The target is human Mucin-6 (MUC6).

Target sequence: GHCSLEGGSFVTTFDARPYRFHGTCTYILLQSPQLPEDGALMAVYDKSGVSHSETSLVAVVYLSRQDKIVISQDEVVTNNGEAKWLPYKTRNITVFRQTSTHLQMATSFGLELVVQLRPIFQAYVTVGPQFRGQTRGLCGNFNGDTTDDFTTSMGIAEGTASLFVDSWRAGNCPAALERETDPCS

Starting minibinder: SELRHIARVLYMLAAMILWEAERAFEAGNFEEAFELAENAGKLIERAIKLAEKAIKEGDTDPQTEELLKKAEKLAKEVERFIAKVAEEL

In silico complex, binder last:
Amino acid sequence: GHCSLEGGSFVTTFDARPYRFHGTCTYILLQSPQLPEDGALMAVYDKSGVSHSETSLVAVVYLSRQDKIVISQDEVVTNNGEAKWLPYKTRNITVFRQTSTHLQMATSFGLELVVQLRPIFQAYVTVGPQFRGQTRGLCGNFNGDTTDDFTTSMGIAEGTASLFVDSWRAGNCPAALERETDPCS
Amino acid sequence: SELRHIARVLYMLAAMILWEAERAFEAGNFEEAFELAENAGKLIERAIKLAEKAIKEGDTDPQTEELLKKAEKLAKEVERFIAKVAEEL
Repeated sequence: GHCSLEGGSFVTTFDARPYRFHGTCTYILLQSPQLPEDGALMAVYDKSGVSHSETSLVAVVYLSRQDKIVISQDEVVTNNGEAKWLPYKTRNITVFRQTSTHLQMATSFGLELVVQLRPIFQAYVTVGPQFRGQTRGLCGNFNGDTTDDFTTSMGIAEGTASLFVDSWRAGNCPAALERETDPCS
Repeated sequence: SELRHIARVLYMLAAMILWEAERAFEAGNFEEAFELAENAGKLIERAIKLAEKAIKEGDTDPQTEELLKKAEKLAKEVERFIAKVAEEL
């Protein structure tokens, strides 16, 4: 299964469903029981320098109980808050420079991440067949059916990308619609 | 500067760990929330120090000052959250 994060916040899910969103938050790309130690892959988006309304990918993060690996658009790689020289290896994860413009995070648990650093910061997520039907997040559910790829964190299939994307926020960020301050809700 | 770029990564990571700590708190896992929040605090303190060092060493990019302000705000949020969690322990 392949999921891609390209250009101005364009995403293509594991089931090949494309969508675009505008947001300045951290989002859960992929959660699955196939990821050890409560692992999750996350994407950080921020406003683009070319347009006030446009946003772009600025970092990709793998979080687990053992490893907290960040790969940033500034070509900084850290694990657990410490800058790393490449190639960098843990028990289950190797991060290395694939080419002068691409980094790769390879794992023993069927997750592969390729990050294009230049000319535009982009990411390509590949998961093995054991993940089929067992993923959630912005990359969809990997069940072969595009009609339910916009399933929210509450388990609701949405027809629009914006509601789906907002449900997968992992941080204190403005929602797509500003929430009214209603203390009774 | 290299220092600014590392500081930004630490800031982003600290924000994510605070979010995890808040989720643990909501679930009633107060010792986990406390441990996560302390780790976020250490990361944000390091981010602040690196941003300050970058400025001292001549980084005049406005993004560095902006990062420092954001990091100081997050540090206060982390401190308030730690105090809140400690009351449940």

Nothing here was measured: all structures and outcomes are computed predictions.

Round 1 makes two edits on the binder's first helix, Met16Ser and Trp19Thr. Met16 lies against the target's Thr26, Val61 and Leu63, and Trp19 rests on its loop residues Ala170 and Gly171. The result is a large predicted loss, so the starting design remains the incumbent. The variant cannot be placed on the target reliably. Swapping two large nonpolar side chains for small polar ones probably removes too much buried surface, though the blame can't be divided between them.

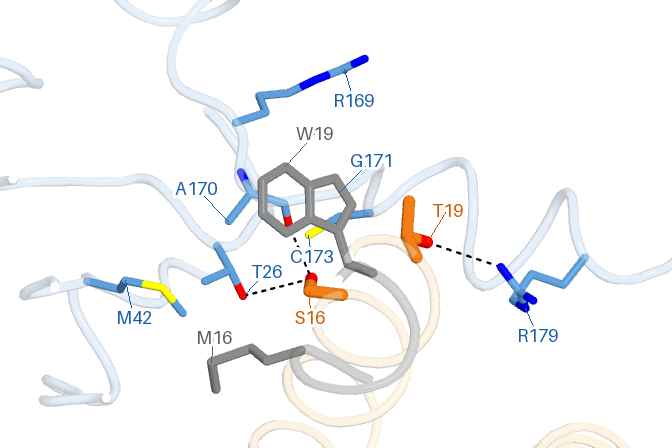
Met16Ser and Trp19Thr near the target's Thr26, Met42, Ala170 and Gly171, with old side chains in gray, new ones in orange and target residues in blue. Here and below, any dashes link polar atoms that lie close in one sampled model; some don't hold up in repeat predictions, and the text doesn't count them.

Round 2 combines His5Val, Trp19Met and Glu22Gln. His5 leans on the target's Asp74 and hydrogen-bonds to it, Trp19 covers the Ala170 loop, and Glu22 just grazes Asn172. This is another heavy predicted loss. The binder adopts a different pose, in which Val5 meets the target's Val58 and neither Met19 nor Gln22 has a consistent partner. Both rounds so far remove Trp19, which suggests that its broad ring matters, but neither isolates it.

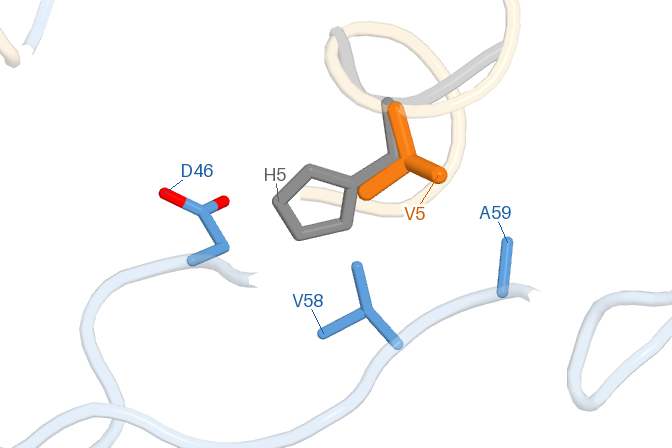
His5Val near the target's Asp46, Val58 and Ala59, with the incumbent overlaid on the new pose.

Round 3 tries Arg8Met, Leu10Tyr and Met16Phe. Arg8 forms a salt bridge with the target's Asp74, Leu10 touches its Gly81, and Met16 sits on its Thr26, Val61 and Leu63. A large predicted loss follows, and no dependable binding pose emerges. Methionine cannot keep the charge pair, and the two new aromatic rings may crowd sites that held slimmer side chains.

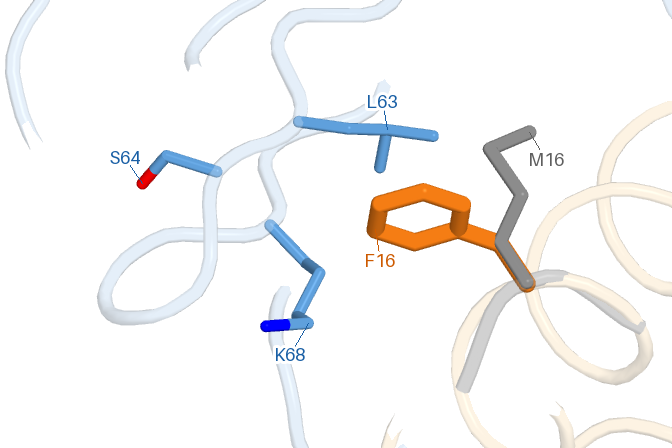
Met16Phe near the target's Leu63, Ser64 and Lys68, with the incumbent overlaid on the new pose.

Round 4 brings Arg8Lys, Met12Trp and Ile17Leu. On the target, Arg8 pairs with Asp74, Met12 contacts Val44 and Ala59, and Ile17 lies along Lys68. Together they give a predicted gain, and all three enter the incumbent. Lys8 keeps the salt bridge and Leu17 keeps the Lys68 contact, while Trp12 reaches the target's Val58 as well as Val44 and Ala59. Wider coverage of these hydrophobic strand residues is a plausible cause, although the two conservative edits may contribute.

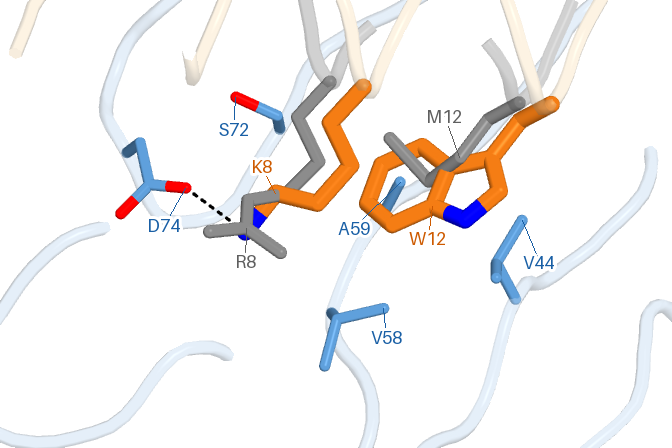
Met12Trp and Arg8Lys with the target's Val44, Val58, Ala59, Ser72 and Asp74.

Round 5 is the single edit Val9Tyr, at a residue nestled among the target's Val70, Val76 and Thr78. The predicted loss is large. No trustworthy pose remains from which to read contacts, but the likely problem is size: a tyrosine ring in a space suited to valine would hold the helix away from the strands.

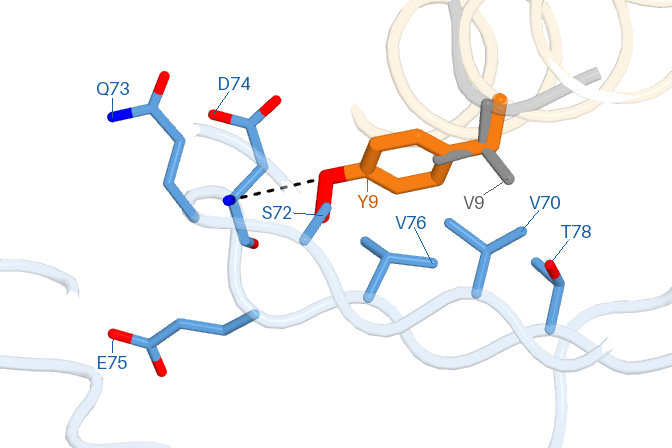
Val9Tyr with the target's Val70, Ser72, Val76 and Thr78.

Round 6 pairs Trp12Met with Glu20Arg. Trp12 spans the target's Val44, Val58 and Ala59, whereas Glu20 only brushes its Leu63. The pair produces a steep predicted loss, leaving the binder's placement uncertain. Methionine presumably gives up the ring's extra coverage, yet the starting design docks with Met12, so Arg20 is also suspect. Its positive charge could be unwelcome near the target's Lys68.

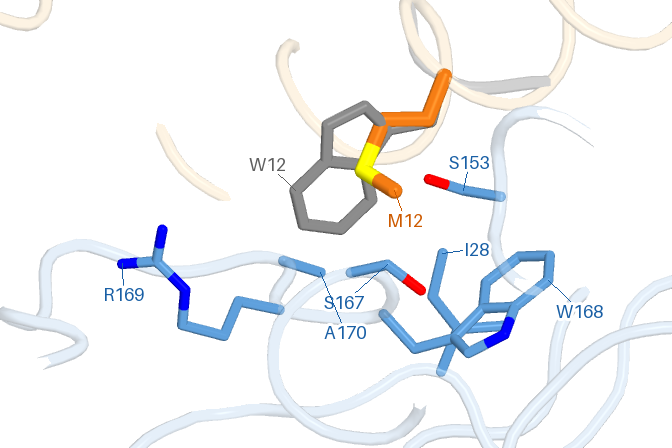
Trp12Met near the target's Ile28, Trp168, Arg169 and Ala170, with the incumbent overlaid on the new pose.

Round 7 tests Met16Leu alone. In the incumbent, Met16 touches the target's Thr26, Met42, Val61 and Leu63. The prediction is essentially unchanged, and Met16 stays. Leu16 meets the same residues, as one might expect from a nonpolar side chain of similar volume. Elsewhere, Lys8 adds a salt bridge to the target's Glu178 and Tyr11 contacts its Ala176, while Arg46 loses a salt bridge to its Glu82. These shifts may offset each other or simply matter little.

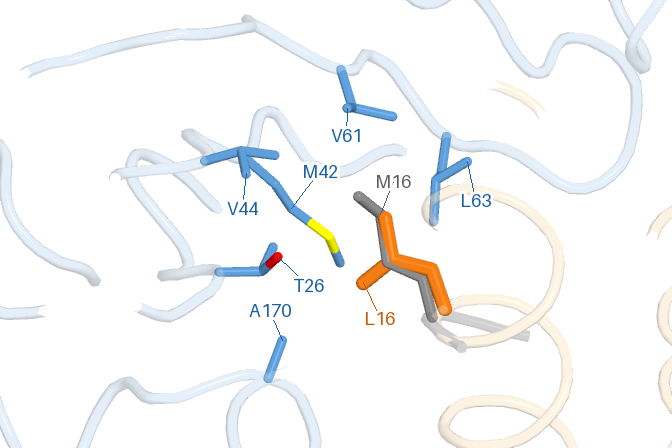
Met16Leu with the target's Thr26, Met42, Val61 and Leu63.

Round 8 couples Trp12Met with Leu17Phe. Trp12 covers the target's Val44, Val58 and Ala59, and Leu17 rests against its Lys68. The outcome is a large predicted loss. The binder shifts to another pose, with Met12 on the target's Cys25 and Val44, and Phe17 on its Leu63 and Lys68. Less bulk at one point on the helix and more at another may tip it out of its seat, but the two effects are not separated.

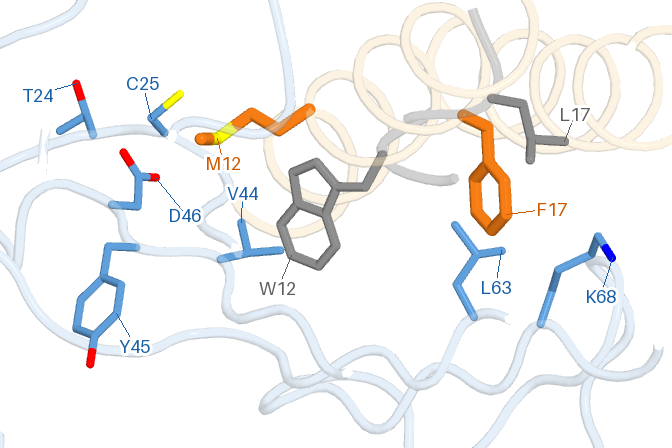
Trp12Met and Leu17Phe with the target's Cys25, Val44, Leu63 and Lys68.

Round 9 moves to the binder's second helix with Arg46Phe. Arg46 hydrogen-bonds to the backbone of the target's Gly81 and forms a salt bridge with its Glu82. This edit alone causes a large predicted loss, and the binder has no convincing placement. Phenylalanine can make neither polar interaction. Since the salt bridge disappears in round 7 at no net cost, the lost backbone hydrogen bond, or a poor fit of the ring, is the likelier explanation.

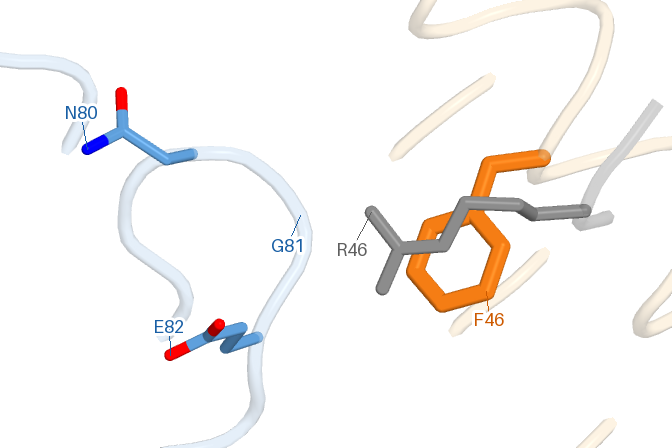
Arg46Phe with the target's Asn80, Gly81 and Glu82.

Round 10 makes the edit Met16Val, at the residue facing the target's Thr26, Met42, Val61 and Leu63. It yields a predicted gain, and Val16 joins the incumbent. The shorter side chain no longer reaches Val61 but keeps the other partners, and the binder's Ile6 now touches the target's Val76. A compact nonpolar residue may let the helix settle better than methionine or leucine does, though the contacts alone don't establish that.

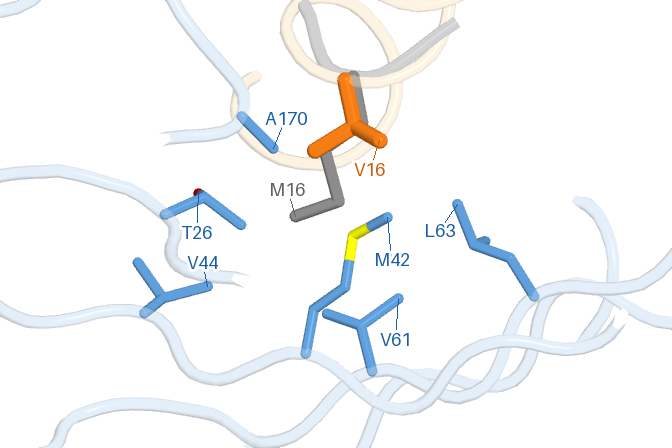
Met16Val with the target's Thr26, Met42, Val61 and Leu63.

Round 11 introduces His5Gln and Val9Tyr. His5 hydrogen-bonds to the target's Asp74, and Val9 fits between its Val70, Val76 and Thr78. The variant suffers a large predicted loss and cannot be docked with any certainty. Val9Tyr has that effect by itself in round 5, so it is probably sufficient here, and little can be concluded about Gln5.

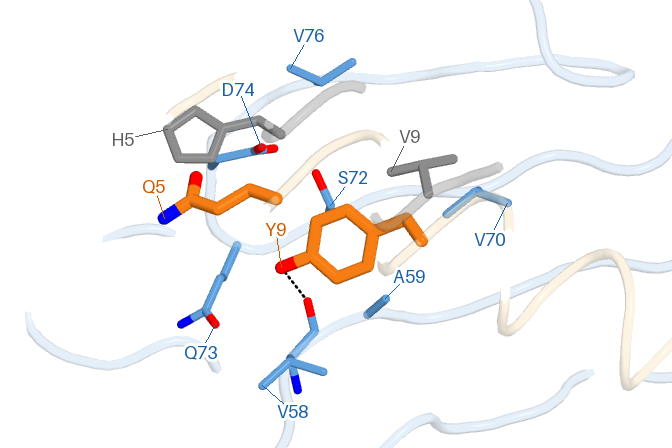
Val9Tyr and His5Gln with the target's Val58, Val70, Asp74 and Val76.

Round 12 applies Lys8His and Trp19Asn. Lys8 supplies the salt bridge to the target's Asp74, and Trp19 by now contacts its Ile28 along with Ala170 and Gly171. A major predicted loss results, with no well-defined pose. Histidine is shorter than lysine and mostly uncharged at neutral pH, and asparagine offers little nonpolar surface, so the helix plausibly loses two well-separated anchors at once.

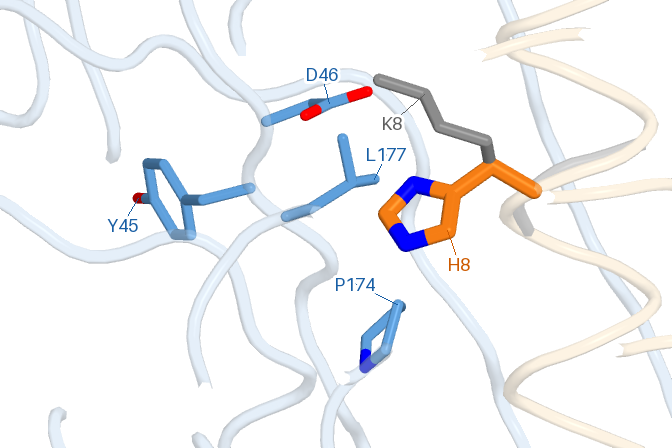
Lys8His near the target's Tyr45, Asp46, Pro174 and Leu177, with the incumbent overlaid on the new pose.

Round 13 consists of His5Ala and Leu13Thr. His5 presses on the target's Asp74 and hydrogen-bonds to it, while Leu13 lies against its Lys68. The pair earns a predicted gain, and both edits are kept. Ala5 still touches Asp74, without the hydrogen bond, and Thr13 only skims the target around Lys68 and Thr78. Farther along, Trp19 picks up the target's Met42 and Leu63, and Glu20 settles on Leu63 too. In exchange, Ile6, Val16 and Trp19 let go of the target's Val76, Thr26 and Gly171, respectively. The smaller side chains may allow the far end of the helix to lean toward the strands, but neither edit can be credited alone.

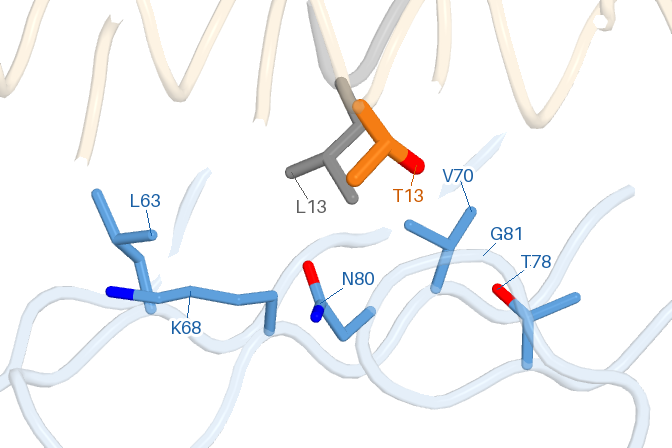
Leu13Thr with the target's Lys68, Val70, Thr78, Asn80 and Gly81.

Round 14 is Val9Thr, again at the residue that contacts the target's Val70, Val76 and Thr78. It comes out as a predicted loss, and the incumbent stands. Thr9 stays on Val70 and Thr78 and hydrogen-bonds to the latter, but loses Val76. Trp12 and Thr13 add contacts with the target's Val70 and Lys68, respectively, while Trp19 slips from its Met42 and Leu63 back to Gly171, and Glu20 loses a salt bridge to its Lys68. Threonine is shaped much like valine, so the likely cost is a hydroxyl in a largely nonpolar site, which the new hydrogen bond does not repay.

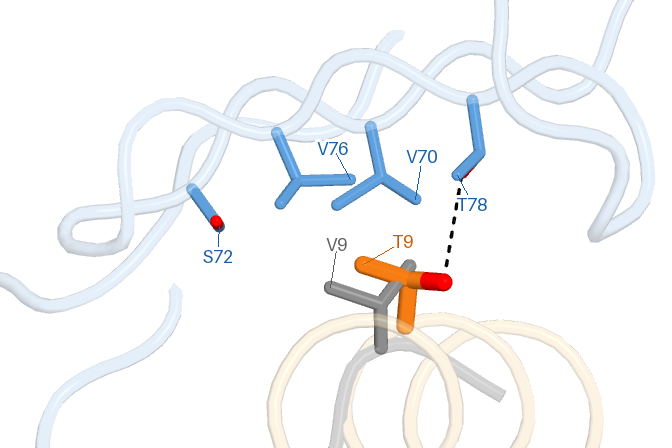
Val9Thr with the target's Val70, Ser72, Val76 and Thr78.

The best design overall is the incumbent from round 13, carrying His5Ala, Arg8Lys, Met12Trp, Leu13Thr, Met16Val and Ile17Leu. It shows a large predicted gain over the start, and its interface is modelled with confidence.

Final sequence: SELRAIAKVLYWTAAVLLWEAERAFEAGNFEEAFELAENAGKLIERAIKLAEKAIKEGDTDPQTEELLKKAEKLAKEVERFIAKVAEEL

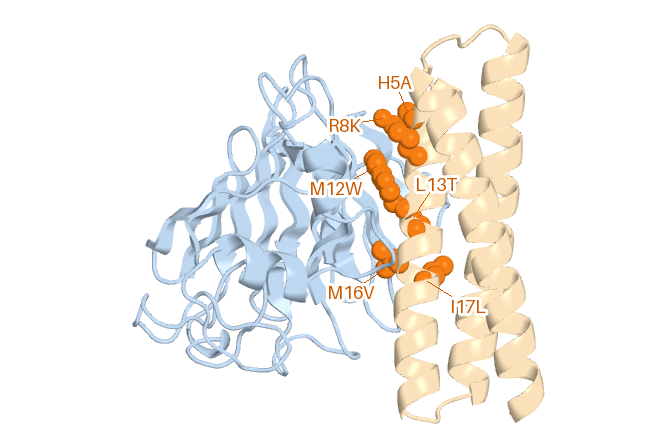
The whole final complex, with the target in pale blue, the binder in pale orange and side chains that differ from the start as orange spheres.

Against this target, the predictions favor a helix that lays nonpolar side chains of the appropriate sizes across the strands. Binder position 9 does best as valine, against the target's Val70, Val76 and Thr78. Position 16 prefers a compact aliphatic residue on the target's Met42 and Leu63, with valine ahead of leucine and methionine. Tryptophan is favored at 12, over the target's Val44, Val58 and Ala59, and at 19, over its Ile28, Met42, Leu63 and Ala170, while small residues suit 5 and 13. The evidence for those four positions comes only from combined edits. Leucines at 10 and 17 complete the face, against the target's Gly81 and Lys68.

Around that core, the favored design places Lys8 by the target's Asp74 and Glu20 by its Lys68, and the second helix hydrogen-bonds through Asn39 to the target's Asn80 and through Arg46 to its Gly81 backbone. The predictions argue most directly against a bulky or polar residue at binder position 9 and against phenylalanine at 46. More tentatively, they disfavor replacing either tryptophan, removing the positive charge at 8, reversing the charge at 20, or putting serine at 16 or phenylalanine at 16 or 17.